# Nanobody recognition of a putative sensory transduction regulator from Chthonomonas

A glutamine on a β-strand stands out in this site on the target, a putative bacterial sensory transduction regulator from Chthonomonas. All three CDR loops of the starting nanobody converge on it.

Target sequence: MAVTLGQLTDIFKEANAAVFTDNEKMLLYPFVHQNQQMLVYITLAEDGEYVRFIIPCYLNLNAARNREALLMKLMEQNRTLKLLKFGVDPEDGEITVSIELPVEDSPLTAGQVHRCMYTLTHVAMNERERLLSLIQTGIYPDSRNEEFQTIVSNLLSGDEETEEGHEAETEETDLLEEADGDTTSEE

Starting nanobody: QVQLQESGGGLVQPGSSLRLSCAASGFDFSNFLMHWVRQAPGKGPEWVSIIMWNGRFTNYATSVKGRFSISRDNPSKTLYLQMNSLRPEDSAVYYCARIDEEPYSPGGKTSGKDYRGQGTQVTVSS

Predicted starting complex, target first:
Amino acid sequence: MAVTLGQLTDIFKEANAAVFTDNEKMLLYPFVHQNQQMLVYITLAEDGEYVRFIIPCYLNLNAARNREALLMKLMEQNRTLKLLKFGVDPEDGEITVSIELPVEDSPLTAGQVHRCMYTLTHVAMNERERLLSLIQTGIYPDSRNEEFQTIVSNLLSGDEETEEGHEAETEETDLLEEADGDTTSEE
Amino acid sequence: QVQLQESGGGLVQPGSSLRLSCAASGFDFSNFLMHWVRQAPGKGPEWVSIIMWNGRFTNYATSVKGRFSISRDNPSKTLYLQMNSLRPEDSAVYYCARIDEEPYSPGGKTSGKDYRGQGTQVTVSS
Repeated sequence: MAVTLGQLTDIFKEANAAVFTDNEKMLLYPFVHQNQQMLVYITLAEDGEYVRFIIPCYLNLNAARNREALLMKLMEQNRTLKLLKFGVDPEDGEITVSIELPVEDSPLTAGQVHRCMYTLTHVAMNERERLLSLIQTGIYPDSRNEEFQTIVSNLLSGDEETEEGHEAETEETDLLEEADGDTTSEE
Repeated sequence: QVQLQESGGGLVQPGSSLRLSCAASGFDFSNFLMHWVRQAPGKGPEWVSIIMWNGRFTNYATSVKGRFSISRDNPSKTLYLQMNSLRPEDSAVYYCARIDEEPYSPGGKTSGKDYRGQGTQVTVSS
């Protein structure tokens, strides 16, 4: 059962999420973390049988002090994280984060769309700071077990403040580090 | 405080070209996507174009694709829209914009912020 951009737009409207459309080809969701915007774009392929959620220009391999360490970490994350994948363009070093779904004979549900968008934006947000540290210093901060679980718990409850913030006996540290260097060269 | 100021609009004949500029201040321009949005009288706002902070990704509304070209100069904190082959239906107030959303949460409180300037009028008529 094919999906249309109109159906996706309706799902986002019901979720009270502002998306932009180029009218027939893609939806755009620009979001901000620590004064750095990222962009999700959503496209359909094969007459709506296939849906893609992509963050382009997420990071750049060419900015890394140690390219092999970054690539190994990206491969490790691809192995351990559900659903999404990091990609690297070998020509210019562009790193993307993406989720791709076949729709085929099943309806695409609002729950599937929400899961994809939620996973993509929140994992990308959380991983960006640690990967940027790896790029800039060669060190990947390994505090995932507590900080990640706190983030997930807050998102599952729908509100951080309501949740408790009192996982406070966890030594939560700030995940909100600064934006990356710009680096992607084009133009 | 975020400030955006558009300029370059005017009254032109169909088929003409115009180049709009937007001067940005009060934020780290090179970290943000920028948009052009337009609004014709009696109509809702219409998204026109987007450009990433590094210029690498651009996109356009179908109605302007192939005729309009978005660009930016990060050192001067300036956004541009080159408009070619203008048509009467392009007549509108044009705004440059920075549009911020939160990381996605279904049914969550919208806290997105839109920043726009005063706009610049483009009128295409014979």

With each chain numbered sequentially, that glutamine is target Q37. The changes in binding described here, like the structures, are predictions rather than measurements. Each design is made from the current lead, initially the starting nanobody.

## Design 1

In the variant with L to I at position 33 and R to N at position 98, predicted recognition is poorer than in the current lead. In the lead, CDR1 residue L33 lies against target Q37 and L39, and CDR3 residue R98 grazes Q37. The variant cannot be placed reliably, so its contacts offer no explanation.

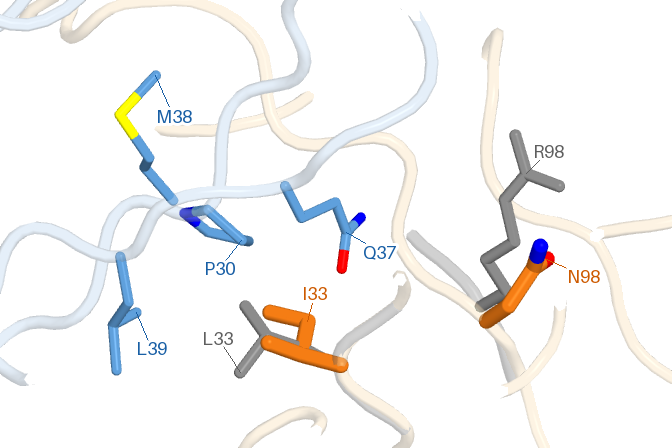
L to I at position 33 and R to N at position 98 are overlaid on the earlier pose, with old side chains gray, new ones orange and target P30, Q37, M38 and L39 blue. Here and below, any dashes link polar atoms that lie close in one sampled model; the text counts only contacts that most of the models share.

## Design 2

Compared with the current lead, the binder carrying Y to F at position 104 and G to E at position 108 shows essentially unchanged predicted affinity. In CDR3, F104 loses the tyrosine's hydrogen bond to target H114 but stays among target F12, Y29, M117 and Y118, suggesting that the ring matters more than the hydroxyl. Binder E108 finds no lasting partner. Neither substitution is kept.

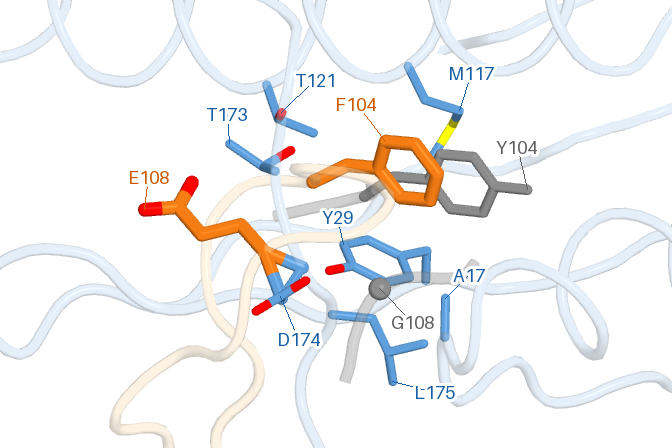
Y to F at position 104 and G to E at position 108 appear with target residues including A17, Y29, M117 and T121.

## Design 3

With I to V at position 50 and D to E at position 100, predicted affinity is diminished versus the current lead. In the lead, I50 of CDR2 touches target L28 and L39, while D100 of CDR3 hydrogen-bonds to target Q37. Altering either side chain's length could spoil the fit, but no dependable pose confirms this.

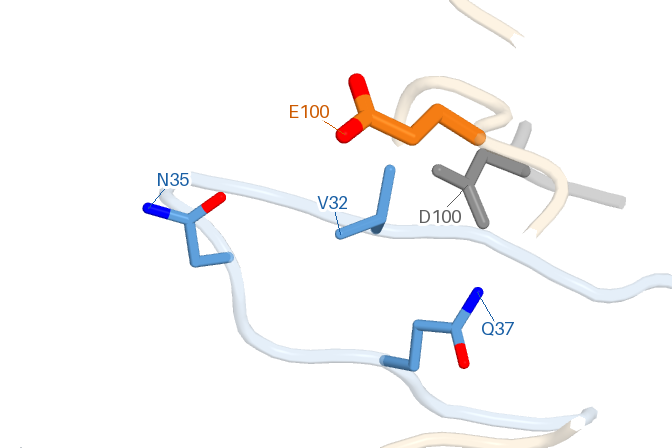
D to E at position 100 is overlaid on the earlier pose beside target V32, N35 and Q37.

## Design 4

In the variant with N to L at position 54 and G to S at position 108, modelled recognition about equals that of the current lead. Position 54 in CDR2 makes no persistent contact before or after, and binder S108 only brushes target A15. The lead stands.

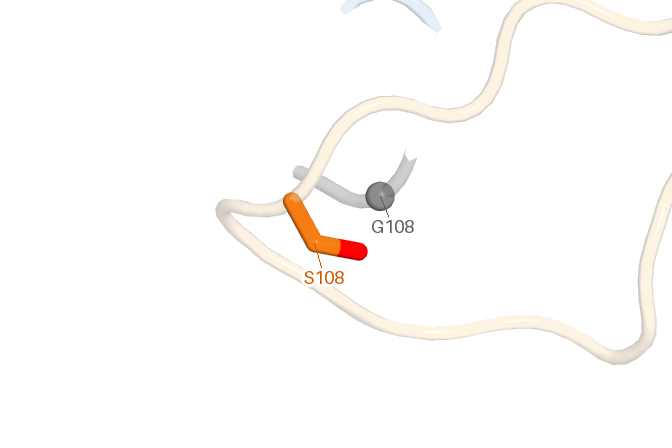
G to S at position 108 is shown, with no target residue near enough to draw.

## Design 5

Compared with the current lead, the binder carrying P to H at position 106 shows little change in predicted affinity. This CDR3 position loosens its contact with target H114, while gains in CDR1 may offset hydrogen bonds lost in CDR3. Proline stays.

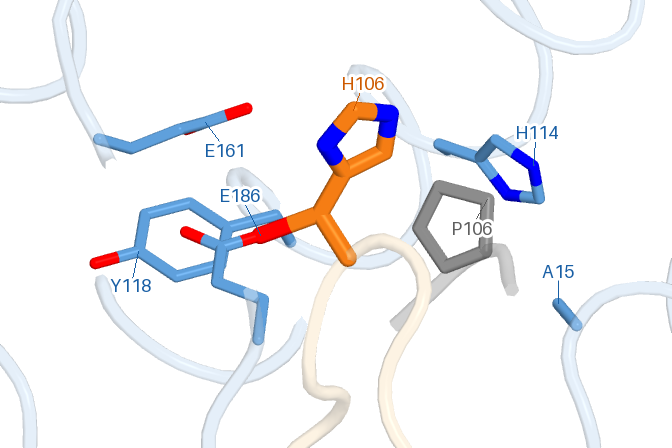
P to H at position 106 appears with target residues including A15, H114 and Y118.

## Design 6

With N to W at position 54, predicted affinity remains near that of the current lead. The pose shifts, but even this large ring finds no stable contact, and it is not adopted.

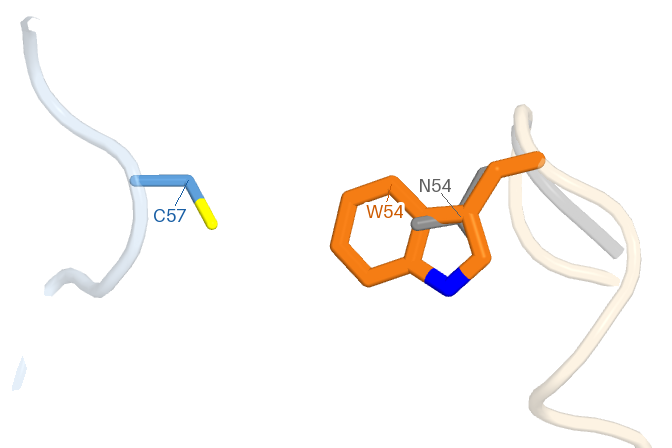
N to W at position 54 is shown near target C57, with the old binder overlaid on the new pose.

## Design 7

In the variant with L to D at position 33, predicted recognition is improved over the current lead. Binder D33 gives up target L39 but keeps its packing and backbone hydrogen bond with Q37. Binder N31 now engages target N35 and Q36, and binder F32 reaches target V32, although binder W53 loses contacts. The smaller, polar residue may let CDR1 settle against these target amides. This design becomes the lead.

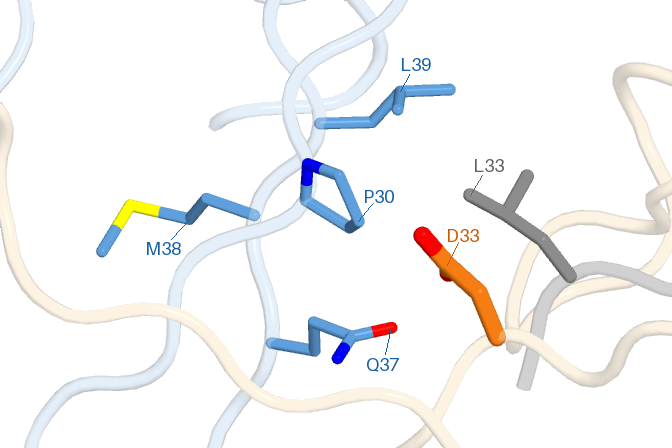
L to D at position 33 appears with target P30, Q37, M38 and L39.

## Design 8

Compared with the current lead, the binder carrying I to D at position 99 shows a large loss of predicted affinity. In the lead, I99 of CDR3 rests on target F20. The variant has no reliable pose, but a short carboxylate would plausibly be costly to bury beside that ring.

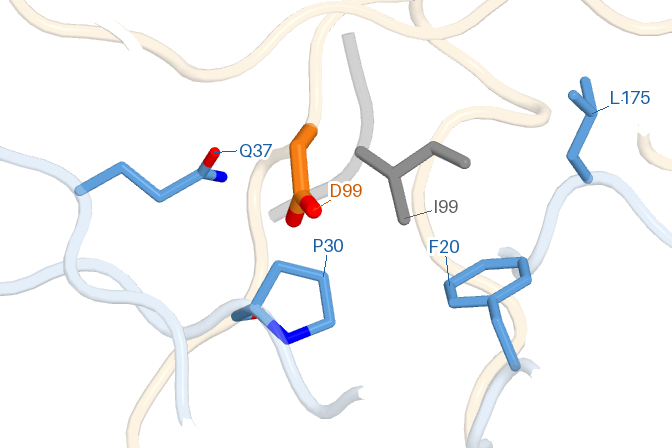
I to D at position 99 is overlaid on the earlier pose near target F20, P30 and Q37.

## Design 9

With F to L at position 32 and K to R at position 113, predicted affinity falls far below that of the current lead. The lead's F32 contacts target V32, N35 and Q37, whereas its K113, in CDR3, has no regular partner. Loss of the ring is the likelier cause, though the substitutions are not separated and the variant's pose is uncertain.

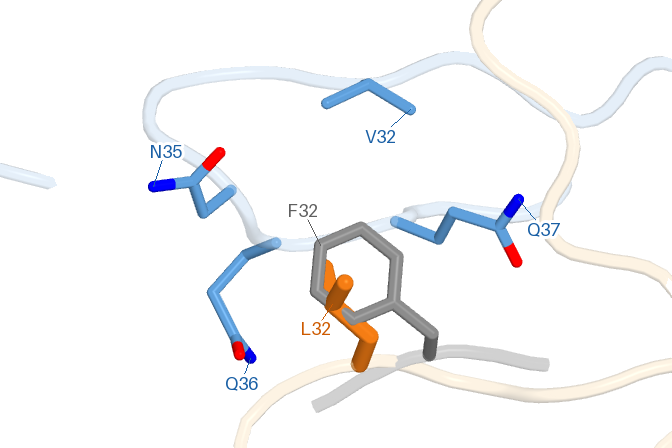
F to L at position 32 appears with target V32, N35, Q36 and Q37.

## Design 10

In the variant with D to T at position 28 and E to N at position 101, predicted recognition is greatly improved over the current lead. In CDR1, T28 loses a hydrogen bond to target N35. In CDR3, N101 preserves packing along target Y29, P30 and F31, and its side chain hydrogen-bonds to the backbone of target A18 and P30. An amide can donate to backbone carbonyls as glutamate cannot, which may explain the gain, though either substitution could contribute. Both are carried forward.

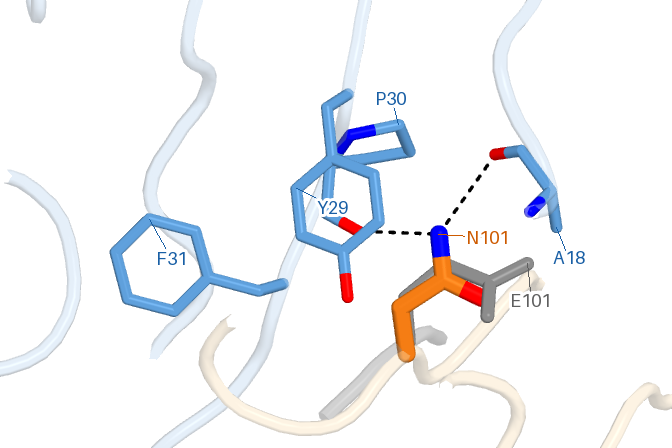
E to N at position 101 appears with target A18, Y29, P30 and F31.

## Design 11

Compared with the current lead, the binder carrying F to L at position 32 and M to I at position 52 shows a steep loss of computed affinity. Binder L32 keeps target Q37 but loses V32 and N35, and I52 in CDR2 no longer reaches target P56. As in design 9, suspicion falls on leucine, but the shorter reach at position 52 may also matter.

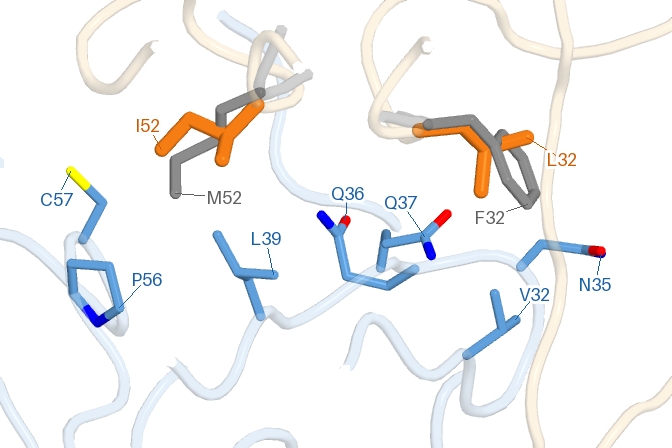
F to L at position 32 and M to I at position 52 appear with target V32, N35, Q36, Q37, L39, P56 and C57.

## Design 12

With P to V at position 103, the current lead's predicted affinity is roughly retained. Valine, also compact and nonpolar, preserves the CDR3 contacts with target F31, H122 and M125 and adds T121. The lead is unchanged.

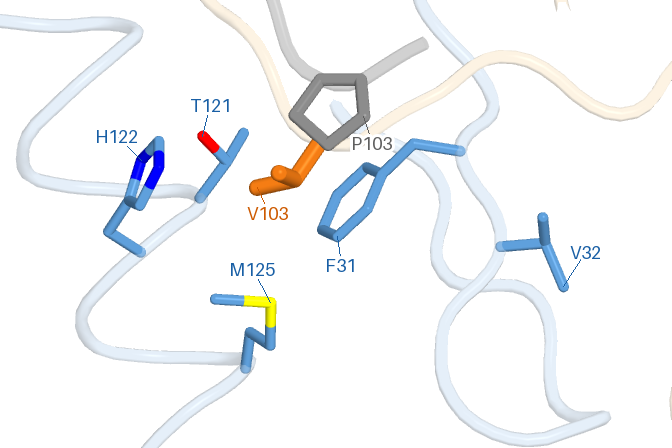
P to V at position 103 appears with target F31, V32, T121, H122 and M125.

## Design 13

In the variant with N to D at position 54, predicted recognition is far poorer than in the current lead. Either residue merely skims target C57, and binder F57 loses target M26, which hardly explains so large a drop. Since earlier designs tolerate leucine and tryptophan here, negative charge is a likelier cause than size.

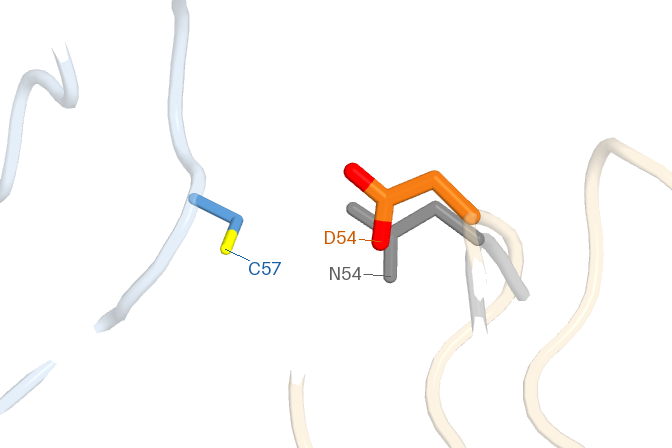
N to D at position 54 appears beside target C57.

## Design 14

Compared with the current lead, the binder carrying D to F at position 100 and N to V at position 101 shows a large loss of predicted affinity. Binder F100 forfeits the hydrogen bond to target Q37, binder V101 loses the side-chain bonds to target A18 and P30, and the pose shifts. Nonpolar packing apparently cannot replace these polar links.

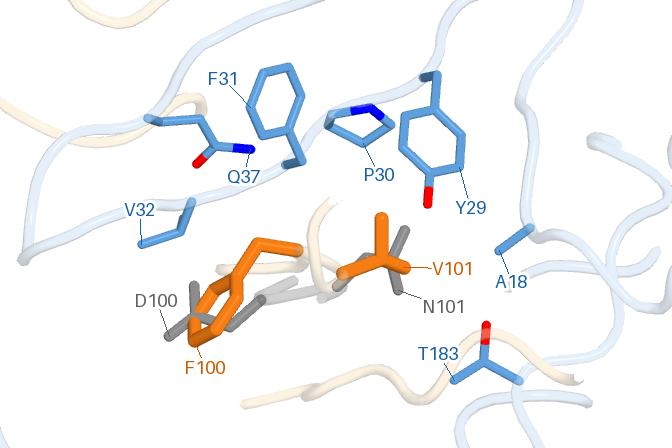
D to F at position 100 and N to V at position 101 are shown near target A18, P30, V32 and Q37, with the old binder overlaid on the new pose.

## Design 15

With W to A at position 53 and I to R at position 99, predicted affinity is improved over the current lead. In CDR2, A53 sheds only marginal contacts. Binder R99 keeps target F20, adds A18 and P30, and hydrogen-bonds to the backbone of V19, as suits a long nonpolar stem with a donor tip. The pose shifts, and binder N59 bonds to target Y41. Neither substitution can be credited alone, and both are kept.

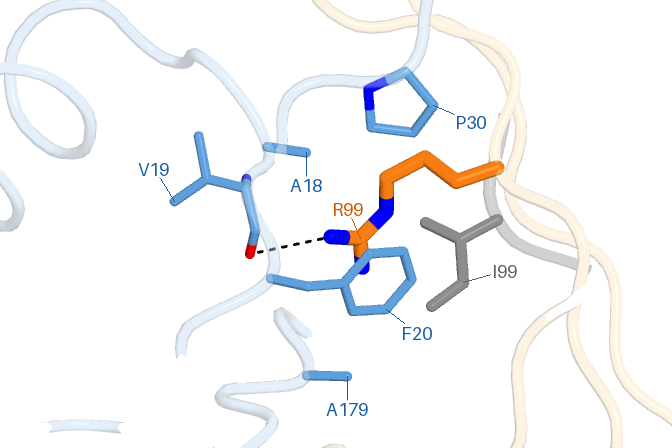
I to R at position 99 appears with target residues including A18, V19, F20 and P30.

## What the target asks of a binder

Design 15 is the best overall, with predicted binding far stronger than at the start. Its substituted residues are T28, D33, A53, R99 and N101.

Final sequence: QVQLQESGGGLVQPGSSLRLSCAASGFTFSNFDMHWVRQAPGKGPEWVSIIMANGRFTNYATSVKGRFSISRDNPSKTLYLQMNSLRPEDSAVYYCARRDNEPYSPGGKTSGKDYRGQGTQVTVSS

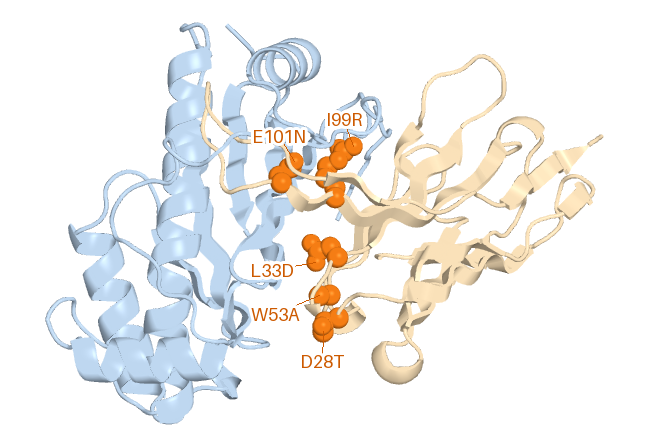
The final complex shows the target in pale blue, the binder in pale orange and side chains that differ from the start as orange spheres.

The predictions favor a binder that surrounds target Q37 with an aromatic ring at position 32 and aspartates at 33 and 100. They also favor side chains that donate hydrogen bonds to the target backbone, arginine at 99 and asparagine at 101, although each arrives with a second substitution. Nonpolar binder residues complete the interface: I50 and M52 around target L39, and a compact residue at 103 and an aromatic one at 104 against the target's helical surface.

Binder positions 106 and 108 appear tolerant. The predictions argue against aspartate at 54 or 99 and, from paired substitutions only, against leucine at 32 or nonpolar residues at both 100 and 101. Charge has to be judged locally, since the aspartate that improves modelled binding at position 33 sharply weakens it at 54 and 99.